# Mutating a minibinder against a Microbacterium DUF2188 protein

The starting design was a 74-residue minibinder against a DUF2188 domain-containing protein from Microbacterium. Binding was never measured; all structures and outcomes here are computed predictions.

Target sequence: MRHPYEVTAFVERGWWLVHAVDVGAQVRVSTLAEVESAARELYARRLGMKLADVAVTIQVYRSTPAAVIRARWIGRVRR

Starting binder: SPDYIRLNSSQFRELVKGYEKFKKEMLKLGLSEEQIPKFFIAIVPELVAKGKLKFKGIYKQASEEAKEIIKKLQ

Predicted starting complex, target first:
């Protein structure tokens, strides 16, 4: 079994935010059911892997993670 | 209470099944589609932290807790 890639998922303003941590990519989905497939697709595209070969581990957060808040703040300042 | 729960794919798919049933119950109680995911995510990690939650059957336990919370607010 392949090493699973890290995914962070959290709810924000009616969306599920899906963060493919290991490749620094994000996408929004409207339902919890879409989180895993969206994350695997992000990893497959970014790493050039077959979708079937992508395993993930998913951290579902209670609220927006502090690391995401920090990243958004830094990005806002650097604009 | 932990900030997140960590799930492999199998555990996540059980969470999704539980969430969909939970959503149906909360809609019947008048919660909005925006409120429901926040409410679920607030309840589930708390039950896991107390050692009371197995991922199989998560919707039943979360629904019971949610109904008690709503009852107390009324």
């Amino acid at each position: 079994m392949r090493h699973p890639y890290e995914v962070t998922a959290f709810v924000e303003r009616g969306w599920w935010l899906v963060h493919a941590v290991d490749v620094g990519a994000q996408v929004r989905v409207s339902t919890l059911a879409e989180v895993e497939s969206a994350a695997r697709e992000l990893y497959a595209r970014r790493l050039g892997m077959k979708l079937a070969d992508v395993a993930v581990t998913i951290q579902v957060y209670r609220s927006t993670p502090a690391a995401v808040i920090r990243a958004r703040w830094i990005g806002r300042v650097r604009r | 209470s932990p900030d997140y729960i960590r799930l492999n794919s199998s555990q996540f798919r059980e969470l999704v099944k539980g969430y969909e049933k939970f959503k149906k119950e909360m809609l019947k109680l008048g919660l909005s589609e925006e409120q429901i995911p926040k409410f679920f995510i607030a309840i589930v990690p708390e039950l896991v932290a107390k050692g009371k939650l197995k991922f199989k059957g998560i919707y039943k336990q979360a629904s019971e807790e949610a109904k008690e919370i709503i009852k107390k607010l009324q």

The binder's first strand paired with a target strand, with backbone hydrogen bonds from Asp3, Ile5 and Leu7 to target Arg62, Val60 and Ile58. Its first helix lay against a target helix, with Phe12, Leu15, Val16 and Tyr19 gathered around target Leu32. From its second helix, Pro37 and Ile41 reached target Trp16. This design was the first lead, and all mutations were made in the binder.

## 1. Ile5Leu, Leu7Asn, Phe12Arg

Ile5 and Leu7 paired with the target strand, while Phe12 nestled among target Leu32, Val35, Glu36, Ile58 and Val60. The mutant's predicted affinity decreased sharply. No reliable pose emerged, possibly because arginine brought charge into a mostly hydrophobic pocket.

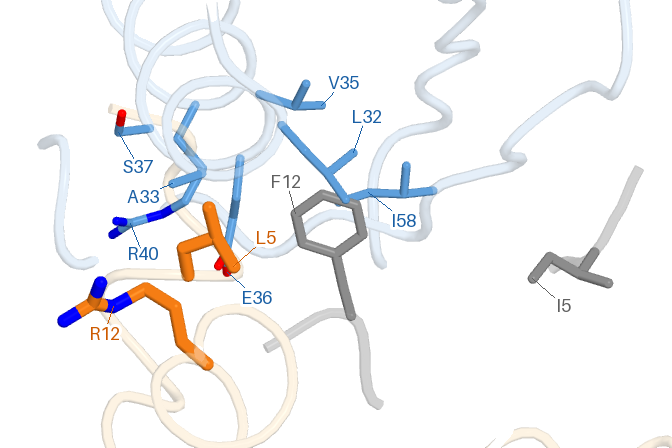
Phe12Arg and Ile5Leu overlaid on the lead's pose near target Leu32, Glu36 and Ile58, with old side chains gray, new ones orange and target residues blue. Dashes in these pictures mark polar contacts in a single prediction; some don't hold up in repeat predictions, and the text doesn't count them.

## 2. Ile5Val, Phe12His

Ile5 bonded to the backbone of target Val60, and Phe12 filled the pocket. Put simply, the pair was predicted to make the binder stick far less tightly. Its placement was uncertain; histidine, though aromatic, may be too polar here.

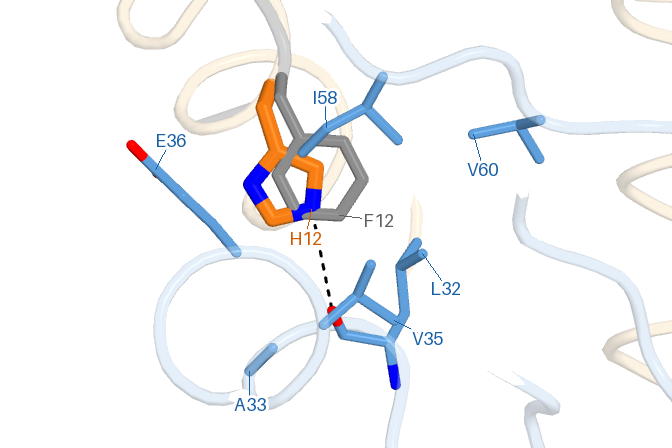
Phe12His among target Leu32, Val35, Ile58 and Val60.

## 3. Ile5Val, Ile41Glu, Phe55Tyr

Ile5 sat in the paired strand, Ile41 rested on target Trp16, Val60 and Arg62, and loop residue Phe55 had no steady contact. The modelled interface bound much worse. No dependable pose remained, perhaps because glutamate suited the nonpolar tryptophan and valine poorly.

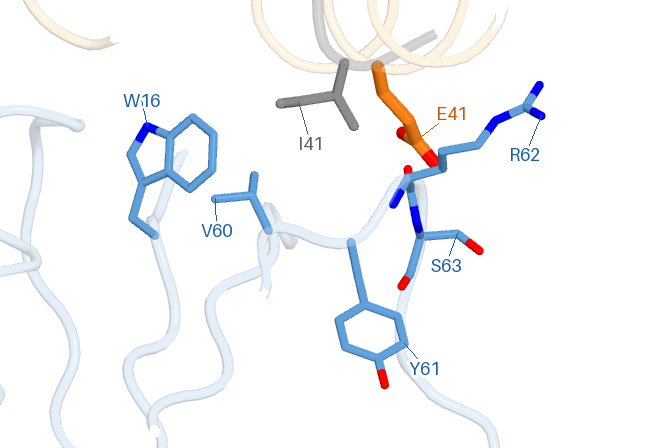
Ile41Glu overlaid on the lead's pose near target Trp16, Val60 and Arg62.

## 4. Ile5His, Leu7Phe, Val16Ile

Two strand-pairing residues changed alongside Val16, which touched target Leu32 and Ala33. Predicted affinity fell steeply. The binder could not be placed confidently, and the three effects could not be separated.

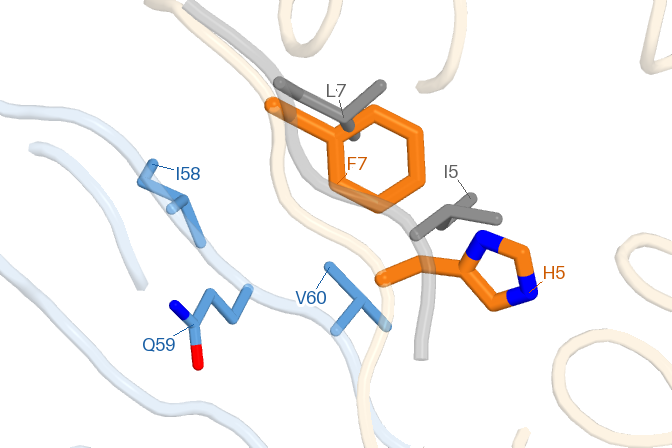
Leu7Phe and Ile5His overlaid on the lead's pose beside target Ile58, Gln59 and Val60.

## 5. Arg13Ile

On the first helix, Arg13 formed a salt bridge with target Glu36, near the like charge of target Arg40. Isoleucine was predicted to make the binder stick less tightly. The pose became uncertain, suggesting that the bridge outweighed any repulsion.

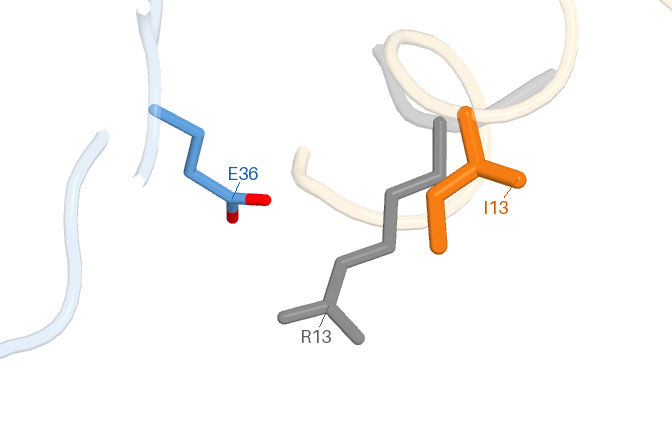
Arg13Ile beside target Glu36.

## 6. Tyr4Lys

Strand residue Tyr4 lay across target Gln59 and Tyr61. With lysine, the computed interface bound worse. It had no trustworthy pose; a flexible, charged chain probably replaced the ring's flat packing surface poorly.

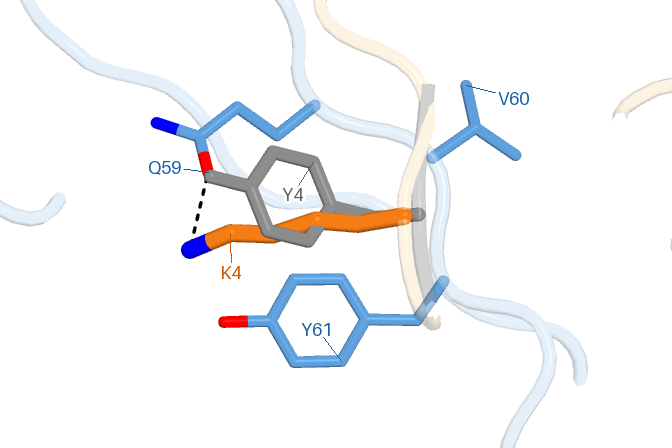
Tyr4Lys beside target Gln59 and Tyr61.

## 7. Ile5Val

Ile5, the backbone partner of target Val60, now changed alone. Predicted affinity decreased. Valine kept the hydrogen bond, so the contacts did not explain the loss.

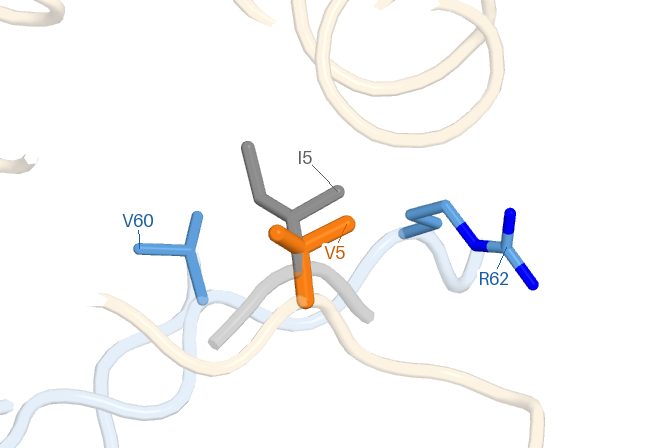
Ile5Val near target Val60 and Arg62.

## 8. Phe12Leu, Leu15Ser, Val16Ile

All three original residues touched target Leu32. The mutant was expected to stick much less tightly. No convincing pose formed, plausibly because smaller side chains at 12 and 15 thinned the helix's hydrophobic face.

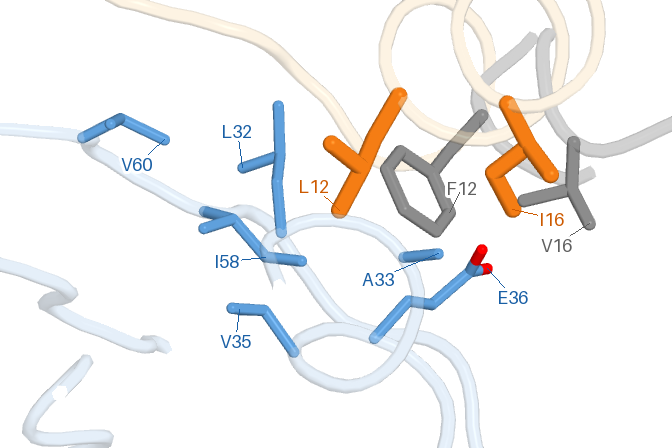
Phe12Leu and Val16Ile near target Leu32, Ala33 and Ile58.

## 9. Ile5Val, Pro45Tyr

Ile5 paired with target Val60, while Pro45, on the second helix, only grazed target Arg62. The modelled interface bound better, and this mutant became the current lead.

Val5 kept the pairing. Tyr45 hydrogen-bonded to the backbone of target Val60 and Arg62 and packed against target Tyr61 and Arg62, while binder Lys38 reached target Val11. Since Ile5Val alone had been unfavorable, the gain pointed to tyrosine, probably through its longer reach.

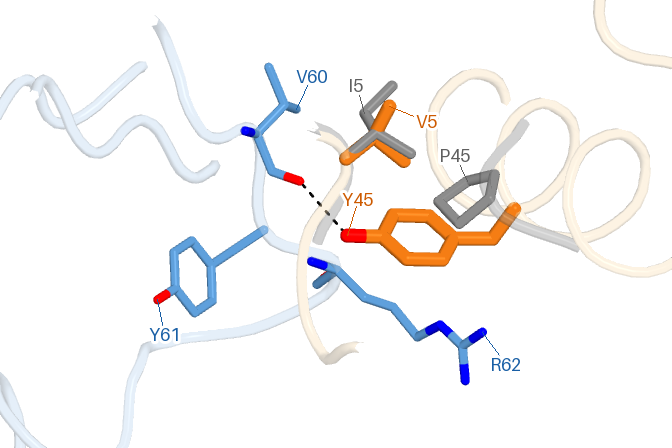
Ile5Val and Pro45Tyr beside target Val60, Tyr61 and Arg62.

## 10. Asp3Lys, Phe12Leu, Glu20Arg

Asp3 leaned on target Tyr61, Phe12 occupied the pocket, and Glu20 brushed target Ala33. Predicted affinity dropped far below the current lead's. The pose was unresolved; an underfilled pocket or either charge reversal could have contributed.

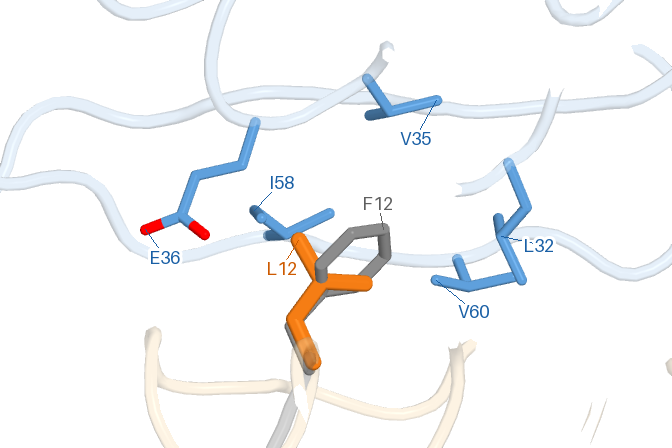
Phe12Leu overlaid on the lead's pose among target Leu32, Val35 and Ile58.

## 11. Phe12Trp, Val16Leu

Pocket residue Phe12 and its helical neighbor Val16 both touched target Leu32. Enlarging them was predicted to loosen binding greatly. Both replacements kept the same partners, so the contacts gave no explanation, although crowding was possible.

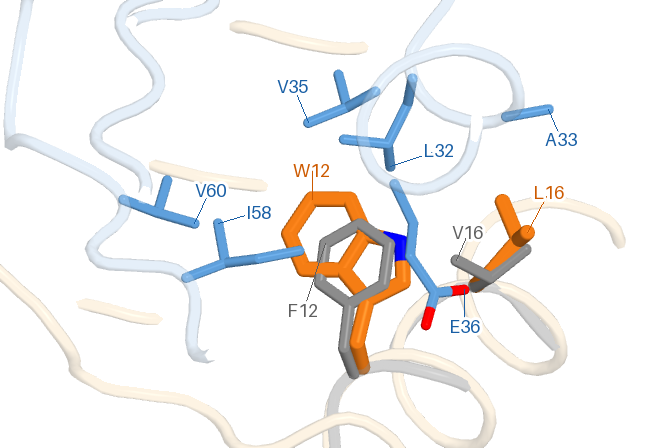
Phe12Trp and Val16Leu near target Leu32, Ala33 and Val35, with the lead overlaid on the mutant's pose.

## 12. Phe12Asn, Glu20Leu

Phe12 spanned the target's helix and strand, whereas Glu20 scarcely reached target Ala33. The computed interface bound far worse. No reliable placement emerged, and small, polar asparagine was probably a poor match for the pocket.

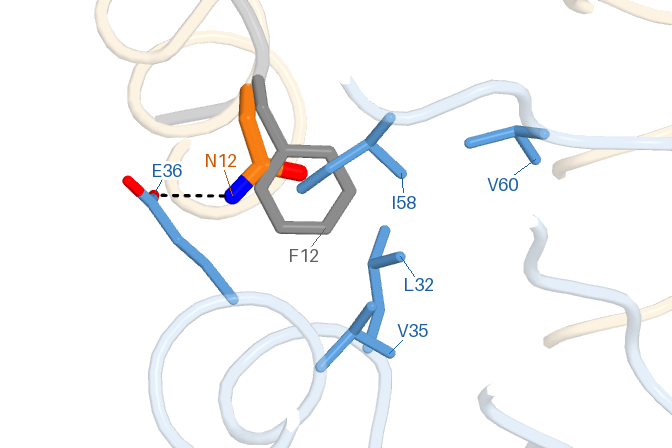
Phe12Asn among target Leu32, Val35, Ile58 and Val60.

## 13. Ala42Ser

Ala42, on the second helix, had no lasting target contact. Predicted affinity was roughly maintained, and the mutation was not kept. Serine made no steady contact either, which likely explained the indifference.

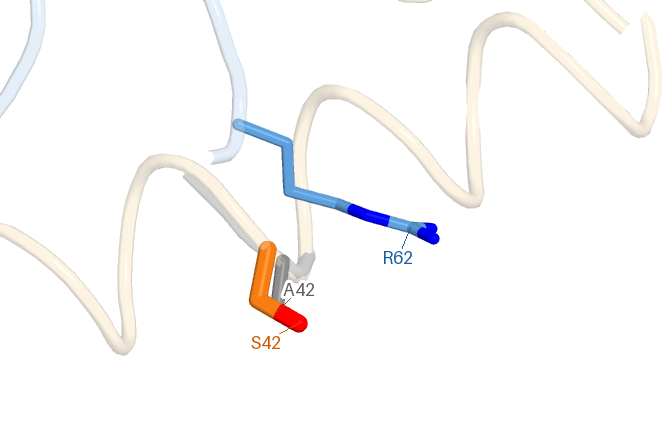
Ala42Ser near target Arg62.

## 14. Lys60Glu

Binder Lys60 sat on the third helix, off the interface. Glutamate was predicted to make the binder stick more tightly, and it joined the current lead.

Glu60 also made no steady contact. Elsewhere, binder Tyr19 gained packing against target Trp16, and binder Lys38 lost its packing on target Val11. An indirect charge effect was possible, but the contacts offered no clear cause.

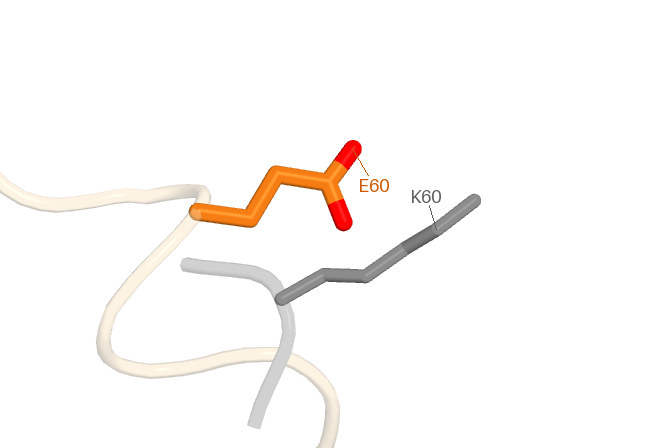
Lys60Glu with the lead overlaid on the mutant's pose and no target residue near enough to draw.

## 15. Val5Ile, Arg6Lys, Tyr45Val

Val5 and Tyr45 bonded to the backbone of target Val60, Tyr45 also lay against target Tyr61 and Arg62, and Arg6 touched target Gln59. The modelled interface bound far better, making this the current lead.

Ile5 kept the pairing, Lys6 touched target Thr57 and Gln59, and Ile41 regained target Val60. Val45 merely skimmed target Arg62, and binder Ser1, Tyr19 and Glu34 lost contacts with target Arg62, Trp16 and Arg13, respectively. Restoring isoleucine plausibly helped, given mutant 7, but no single mutation could be credited.

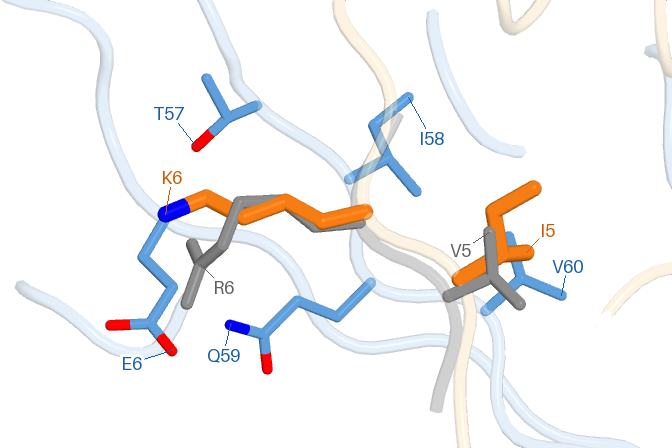
Arg6Lys and Val5Ile near target Glu6, Thr57, Gln59 and Val60.

## 16. Asp3Glu, Tyr4Phe, Ile41Asp

Asp3 and Tyr4 both touched target Tyr61, and Ile41 covered target Trp16, Val60 and Arg62. Predicted affinity decreased greatly. The pose was unreliable; as in mutant 3, an acid at 41 was a plausible but unisolated cause.

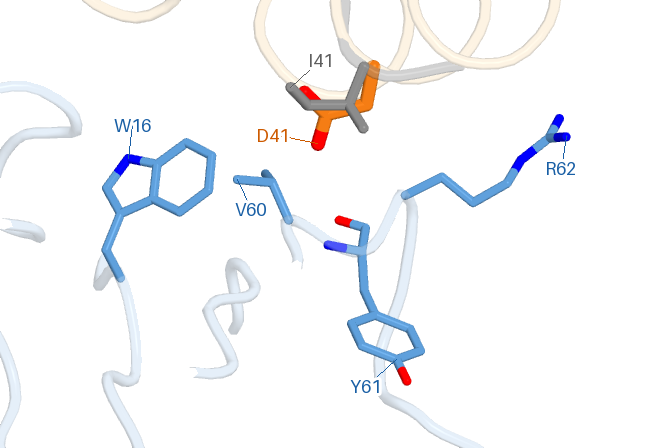
Ile41Asp overlaid on the lead's pose near target Trp16, Val60 and Arg62.

## 17. Ile5Trp, Lys38Ile

Ile5 paired with target Val60, while Lys38 lightly touched target Val11 and Arg62. The mutant was expected to stick far less tightly. Trp5 kept the pairing, Ile38 grazed target Val11, and Val45 settled against target Arg62, but Asp3 lost target Tyr61. Tryptophan's bulk may have disturbed the strand's seating.

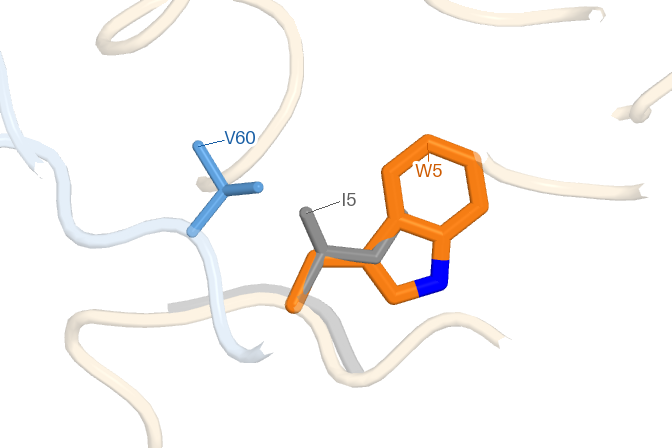
Ile5Trp beside target Val60.

## 18. Ser9Gln, Phe55Tyr

Ser9, on the first helix, hydrogen-bonded to target Glu36; Phe55 had no steady target partner. The computed interface bound worse. Gln9 kept that bond, packed against target Glu36 and Val56, and bonded to the latter's backbone, while Leu15 lost target Leu32. The added contacts may not have repaid the lost hydrophobic packing, though Phe55Tyr could also have mattered.

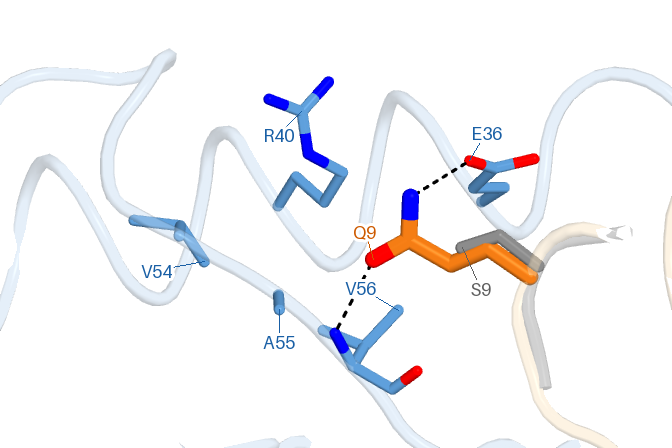
Ser9Gln near target Glu36 and Val56.

## The final lead

Mutant 15 was the best design overall, with a confidently modelled interface and far better predicted binding than the start. It carried Arg6Lys, Pro45Val and Lys60Glu, position 5 having returned to isoleucine.

Final binder: SPDYIKLNSSQFRELVKGYEKFKKEMLKLGLSEEQIPKFFIAIVVELVAKGKLKFKGIYEQASEEAKEIIKKLQ

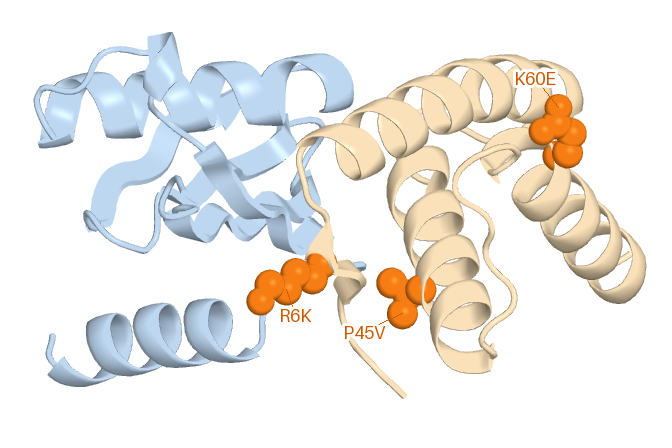
The final complex, with the target pale blue, the binder pale orange, and the Arg6Lys, Pro45Val and Lys60Glu side chains as orange spheres.

## What this target wants

The predictions favored a binder strand paired along target Ile58 to Arg62, with tyrosine over lysine at 4 and isoleucine over valine at 5. On the first helix they favored Phe12 in the hydrophobic pocket, Leu15, Val16 and Tyr19 around target Leu32, and small, polar Ser9 and positive Arg13 engaging target Glu36. Nonpolar Pro37 and Ile41 covered target Trp16. Binder Glu60 helped from outside the interface, while Lys6 and Val45 were supported only together with Ile5.

The predictions argued against replacing Phe12, putting an acid at 41 or placing a bulky ring at 5, although each was tried only alongside other mutations. Extra contacts alone did not ensure better predicted binding; the favored designs preserved the strand pairing and the hydrophobic packing beside it.